Residue replacements in a nanobody directed at a bacterial Rieske domain-containing protein

Target, a bacterial Rieske domain-containing protein: MDHVKMAHVSEFQEERYKTITLLGRHIGIFRRDDGSFFAVEISCKHQGANLLAGYHGGTIVACPRHYWQYDLESGHCLNHESVPLRHYGVRREGDDILVTITPVD

Starting nanobody, numbered sequentially rather than by an antibody scheme: QWQLVESGGGLVQAGGSLRLSCTASGFTFSSYVMGWYRQTAGNEREWVALILTSGGTRYADSVKGRFTISRDNAKNTVYLQMNSLKPEDTAVYYCTAKTFDRRLGRAYTYWGQGTPVTVSS

In silico complex, binder last:
Amino acid sequence: MDHVKMAHVSEFQEERYKTITLLGRHIGIFRRDDGSFFAVEISCKHQGANLLAGYHGGTIVACPRHYWQYDLESGHCLNHESVPLRHYGVRREGDDILVTITPVD
Amino acid sequence: QWQLVESGGGLVQAGGSLRLSCTASGFTFSSYVMGWYRQTAGNEREWVALILTSGGTRYADSVKGRFTISRDNAKNTVYLQMNSLKPEDTAVYYCTAKTFDRRLGRAYTYWGQGTPVTVSS
């Protein structure tokens, strides 16, 4: 699976996340408390709204439009039947954070 | 103060079964999405299963068909029945409780201390 560098670990000292656009898809890269990273879609599966609008941290987000709630780590919607948010592979090469160009789940 | 206490971990032969329990206190259990994560030595923690307040269940692909999550709201307890265990399931298993406060726009996640599971070949 092809990877591209999308972040550096130094970008996560104060903010624990970074948003990127990859091939027209909006993705969040998140740093966990243990220093590991994961990458996940951040567009609501209902109508595409930004799931990080008003985001203040944690691994559950609520879409601002109709309050579809997602667990970012599992990708699953918690209050509606929905396809899950897709995850991208994350790899560290030194301090560079690389993300797969397509979902891995 | 809230508390999550896991139990039921231990040593088991490959192909065997274990049942993990997690008992909660200090919050309204029925209002929380309960879950299990696991972490192997030197690796990232991995989501395993979730059970929603509605009772709906979700599983990681690696455990689907082998593990079953359930909850008993009267006992403030979530369970993970682990069948057909493999050496790859060896990990520390963590109970989680998650909720979202719409008024504050904040998510809350509570973590247990972990219960170790070792699956020998």

All structures and binding outcomes described here are computed, not measured.

1. Introducing R58K/F100L/T109E gives much tighter predicted binding. The starting nanobody has no reliable placement on the target, whereas this candidate does. In CDR2, K58 rests on target H76. In CDR3, L100 packs against target strand residues I60, A62 and Q69, and E109 hydrogen-bonds to the backbone and side chain of target T59, despite lying near the like-charged target E73. The gain belongs to the replacements as a group, and the candidate becomes the incumbent, the design on which further replacements are made.

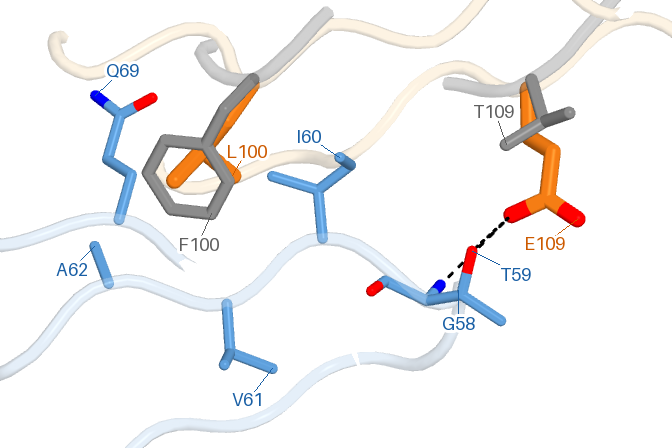
F100L and T109E with target G58, T59, I60, V61, A62 and Q69; old side chains are gray, new ones orange and target residues blue. Dashes in these pictures mark polar contacts in a single prediction; only those that persist from model to model count as bonds in the text.

2. For the E109S candidate, the computed verdict is a severely impaired binder. The glutamate that hydrogen-bonds to target T59 gives way to a much shorter side chain, and no dependable binding mode remains. Serine probably cannot reach far enough to hold this target loop, and the incumbent keeps E109.

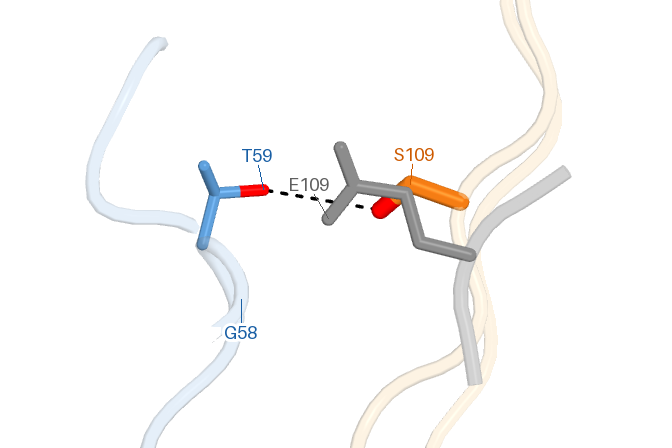
E109S with target G58 and T59.

3. After L52A, the binder shows a predicted gain in affinity over the incumbent. L52 in CDR2 packs against target L78, which alanine only grazes. New contacts form in CDR3: L100 meets target V61, E109 meets target G58, and the G105 backbone hydrogen-bonds to target H56. Removing bulk may let the nanobody seat more closely elsewhere. This candidate becomes the incumbent.

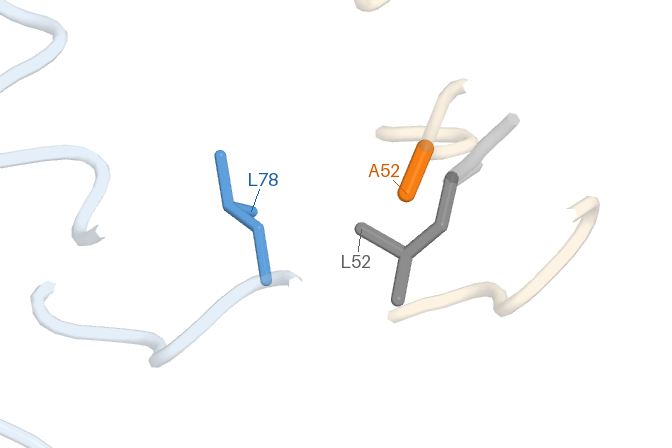
L52A with target L78.

4. Per the model, R102E probably does not alter affinity for the target. Arginine and glutamate at this CDR3 position both lie against target Y67. Tolerance of a charge reversal suggests that the contact relies on the side chain's aliphatic portion more than its charged tip. The incumbent retains R102.

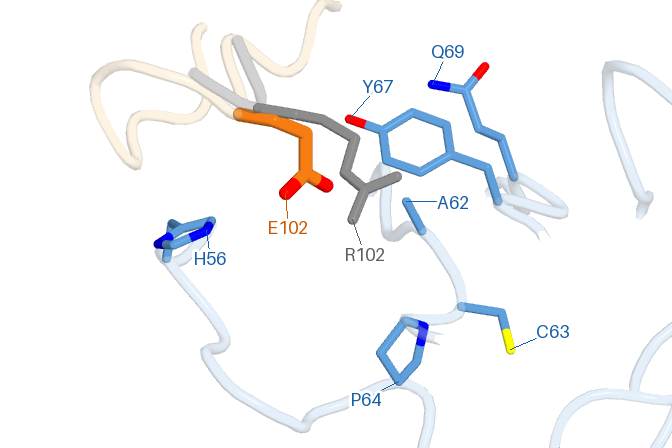
R102E with target H56, A62, C63, P64, Y67 and Q69.

5. K98Y is predicted to be far worse. K98 in CDR3 hydrogen-bonds to target T59, lies along target I60 and forms a salt bridge with target D71; with tyrosine, the nanobody cannot be placed reliably. A neutral ring cannot supply the charge pairing and may also fit poorly where a flexible lysine sits. K98 stays.

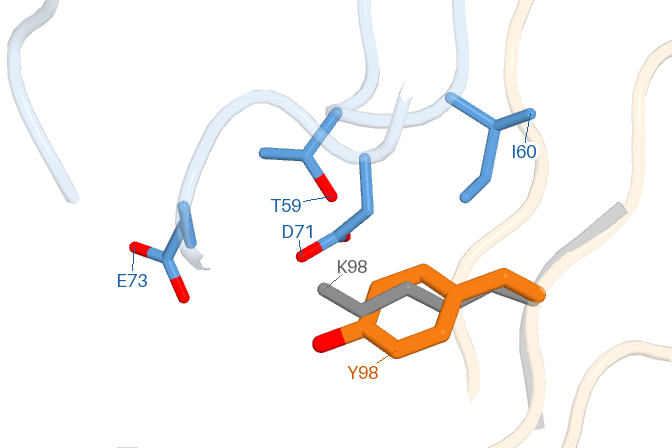
K98Y, laid onto the incumbent's pose, with target T59, I60, D71 and E73.

6. Introducing S54I gives much looser predicted binding. S54 in CDR2 brushes target L78, while isoleucine makes no persistent contact. Binder R45 now forms a salt bridge with target E73 but also approaches the like-charged target R32, and binder G105 loses its hydrogen bond to target H56. The small local change does not explain so large a loss, which may be indirect. The incumbent stands.

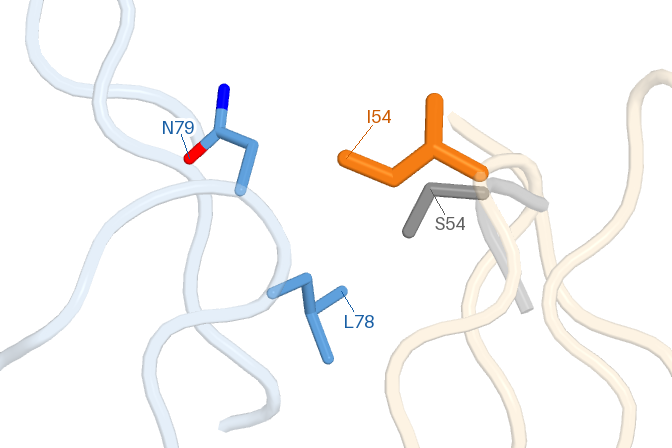
S54I with target L78 and N79.

7. For T99Y/L100F/E109S, the modelled verdict is a greatly impaired binder. In the incumbent's CDR3, T99 skims target I60, L100 covers target I60, V61 and A62, and E109 holds target G58 and T59. The candidate has no well-defined placement and is discarded. E109S was very damaging alone in candidate 2 and could suffice here, so the other replacements cannot be judged.

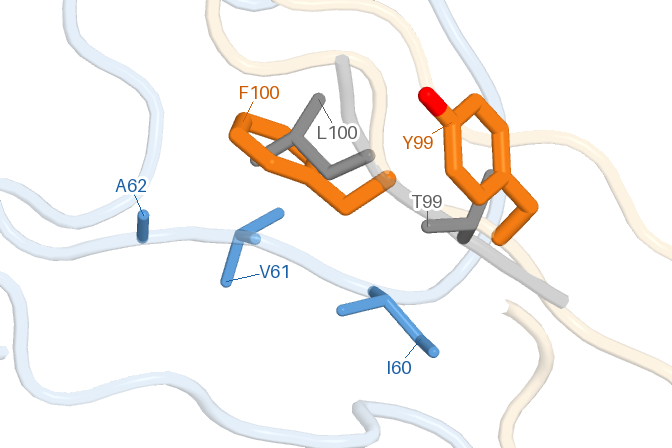
L100F and T99Y with target I60, V61 and A62.

8. After E109T, the binder shows a loss in predicted affinity relative to the incumbent. Threonine only grazes target T59, giving up glutamate's hydrogen bonds there and its packing against target G58. The nanobody shifts: its V33 meets target L78 and its D101 engages target Y55 and H56, while its R102 leaves target Y67 and its G105 no longer bonds to H56. As with serine, insufficient reach is a likely cause. E109 is kept.

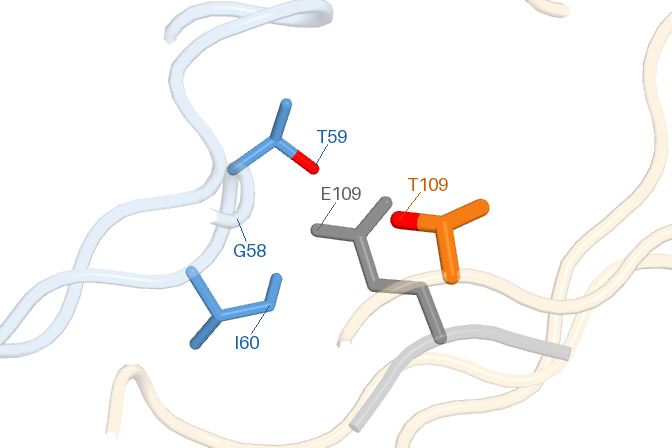
E109T with target G58, T59 and I60.

9. Per the model, K58M probably lowers affinity sharply. Methionine preserves lysine's contact with target H76 and adds target L78, but binder L50 loses its own contact with L78. The changes at binder R45 and G105 seen in candidate 6 recur, and binder A107 settles against target G58. Methionine may displace L50 and so disturb the wider interface. K58 is retained.

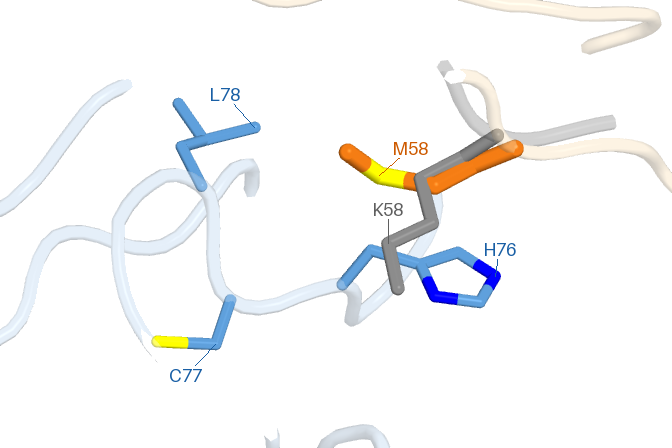
K58M with target H76, C77 and L78.

10. A107T is computed to be worse. A107 in CDR3 sits lightly on target G57 and G58. Threonine hydrogen-bonds to the G57 backbone and packs more fully against G58, while the bond from binder G105 to target H56 disappears. Despite its new contacts, the larger side chain may crowd this glycine-containing loop. The incumbent is unchanged.

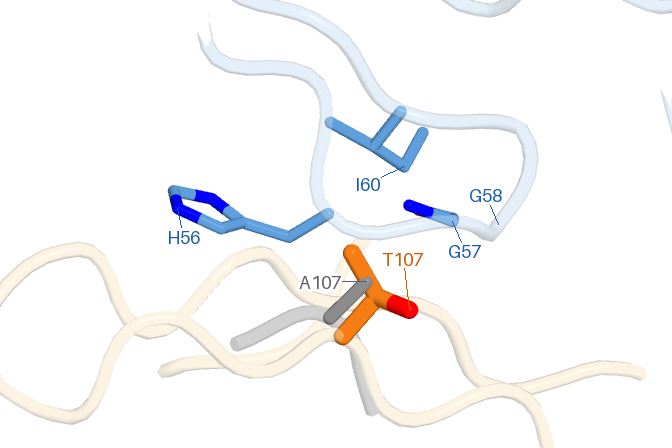
A107T with target H56, G57, G58 and I60.

11. Introducing G105S leaves predicted binding steady. The backbone hydrogen bond from this CDR3 glycine to target H56 is exchanged for packing against the same histidine. That bond thus appears replaceable, and its loss alone is a doubtful explanation for candidates 6, 8, 9 and 10. The incumbent keeps G105.

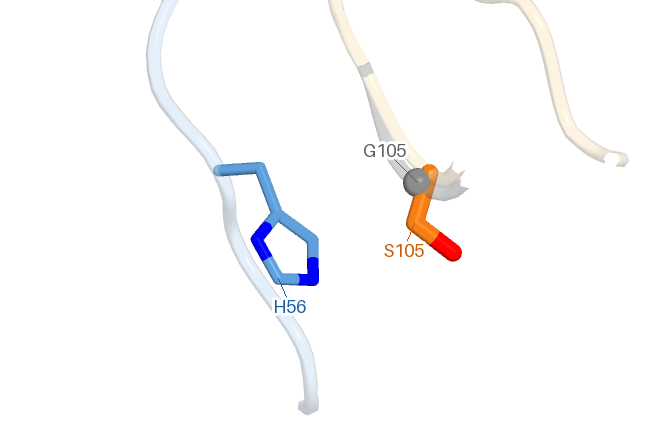
G105S with target H56.

12. For the L50V candidate, the predicted verdict is a severely impaired binder. L50 in CDR2 lies against target D71 and L78, and with valine no credible complex emerges. Both side chains are hydrophobic, so the loss probably reflects shape: valine is shorter and branches nearer the backbone. L50 stays.

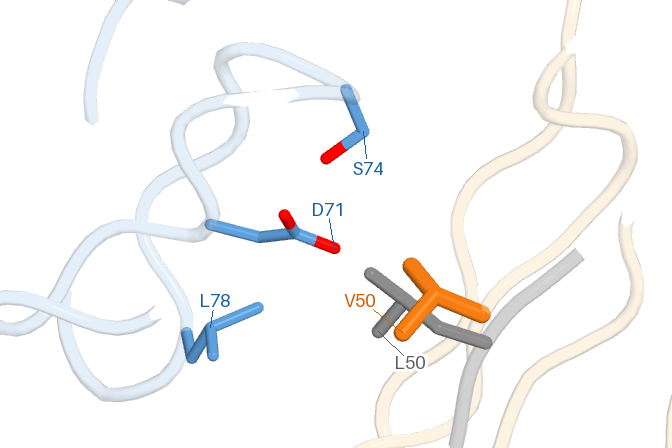
L50V with target D71, S74 and L78.

13. After L100R, the binder shows a large loss in computed affinity relative to the incumbent. Leucine covers the nonpolar stretch formed by target I60, V61 and A62, whereas the arginine candidate finds no dependable placement. Burying a long, charged side chain on that surface is likely to be costly. L100 is retained.

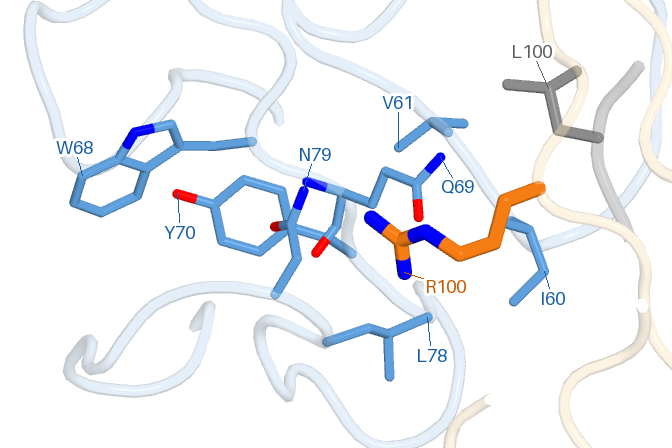
L100R, laid onto the incumbent's pose, with target I60, V61, W68, Q69, Y70, L78 and N79.

14. Per the model, E109S, now in a binder carrying A52, probably lowers affinity greatly. Without glutamate's packing against target G58 and T59 and its hydrogen bonds to T59, the binding mode is again uncertain. The benefit of L52A apparently does not relieve the dependence on E109, which is kept.

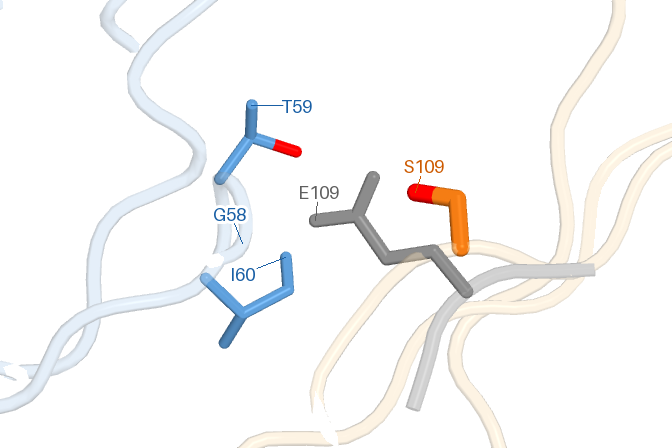
E109S, laid onto the incumbent's pose, with target G58, T59 and I60.

15. G105D is predicted to make no appreciable difference. Like serine, aspartate rests against target H56 in place of glycine's backbone hydrogen bond. The position seems to accept a small polar side chain, charged or neutral, without benefiting from it. The incumbent stands.

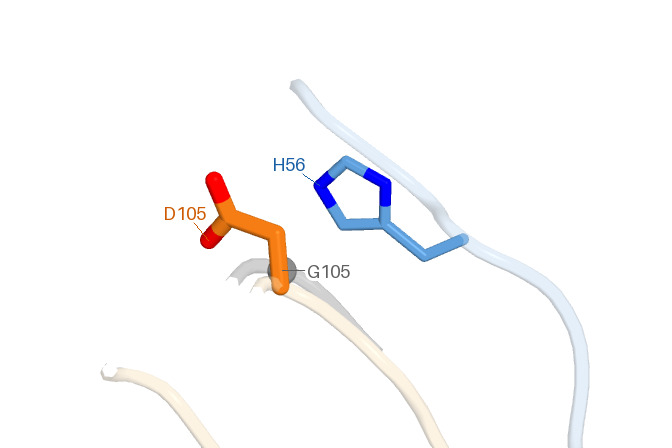
G105D with target H56.

16. Introducing L50Y/K58Y/T99F gives far looser modelled binding. In the incumbent, L50 contacts target D71 and L78, K58 contacts target H76, and T99 grazes target I60. With aromatic rings at all these positions, the nanobody has no reliable orientation. Added bulk at the sensitive CDR2 positions is a plausible cause, but no replacement is isolated, and none is carried forward.

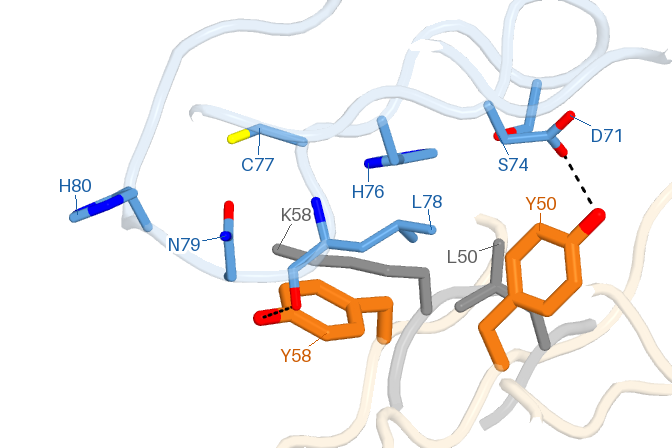
L50Y and K58Y with target D71, S74, H76, C77, L78, N79 and H80.

17. For K98Y/G105T/A107N, the computed verdict is a greatly impaired binder. These CDR3 replacements remove the lysine that engages target T59, I60 and D71, the glycine bonded to target H56, and the alanine beside target G57 and G58. No convincing complex results. K98Y could account for this, given candidate 5, leaving the effects of the others unknown. The candidate is discarded.

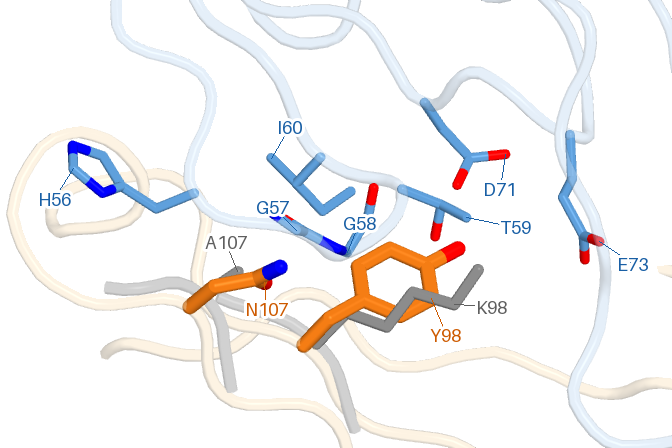
K98Y and A107N, laid onto the incumbent's pose, with target H56, G57, G58, T59, I60, D71 and E73.

18. After A107M, the binder shows a steep loss in predicted affinity. Alanine makes only glancing contact with target G57 and G58, yet methionine leaves the nanobody without a trustworthy placement. Together with A107T, this suggests that there is little spare room against the target loop. A107 stays.

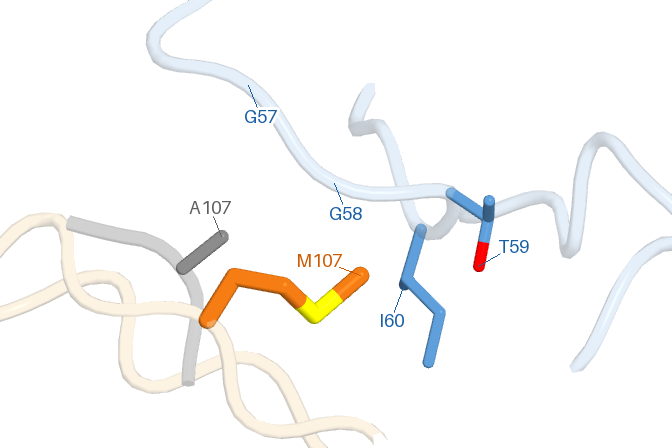
A107M with target G57, G58, T59 and I60.

19. Per the model, T99Y probably boosts affinity for the target. T99 in CDR3 just reaches target I60, and tyrosine has no lasting target contact, so the contacts do not explain the gain. The ring might steady the loop between binder K98 and L100, although that is conjecture. The result also suggests that T99Y by itself is not responsible for the loss in candidate 7. This candidate becomes the incumbent.

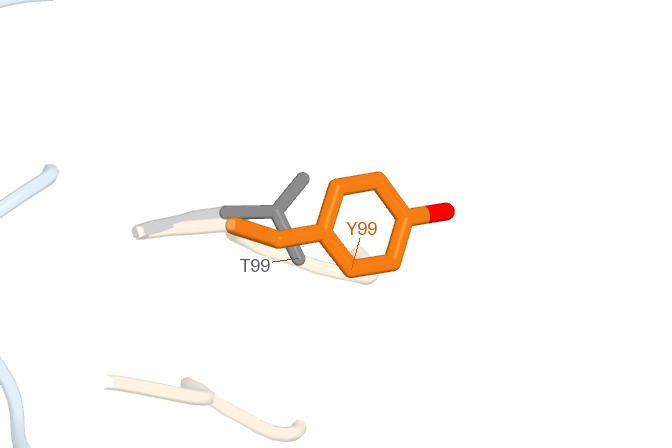
T99Y, with no target residue close enough to be drawn.

The best design overall is candidate 19, which carries L52A/R58K/T99Y/F100L/T109E and is predicted to bind far better than the starting nanobody, with a confidently modelled interface.

Final sequence: QWQLVESGGGLVQAGGSLRLSCTASGFTFSSYVMGWYRQTAGNEREWVALIATSGGTKYADSVKGRFTISRDNAKNTVYLQMNSLKPEDTAVYYCTAKYLDRRLGRAYEYWGQGTPVTVSS

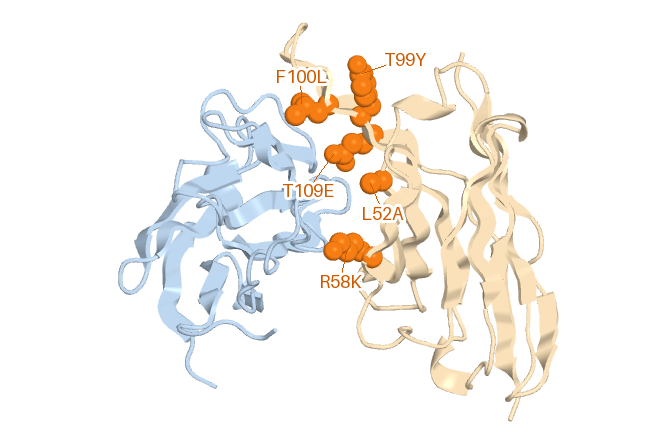
The whole final complex, with the target in pale blue, the binder in pale orange and the side chains that differ from the start as orange spheres.

Against this target, the predictions favor a CDR3 that combines polar anchors with compact hydrophobic packing. They call for lysine at binder position 98 to pair with target D71 and engage target T59 and I60, leucine at 100 to cover target I60 and V61, and glutamate at 109 to reach the backbone and side chain of target T59. In CDR2, they favor leucine at 50 against target D71 and L78, and lysine at 58 against target H76. The framework adds contacts that no candidate tests: binder Y37 hydrogen-bonds to target E73, binder E44 forms a salt bridge with target R32, and binder W47 lies on target S74 and H76.

Binder positions with little direct contact also matter. The predictions prefer small residues at A52, S54 and A107, and tyrosine over threonine at 99, while tolerating glutamate at 102 and serine or aspartate at 105. They disfavor shortening E109 or L50, exchanging K98 for tyrosine or K58 for methionine, placing arginine at 100, and adding bulk at 54 or 107. Extra local contacts, as with K58M and A107T, do not ensure stronger predicted binding, so each replacement is best judged across the whole interface.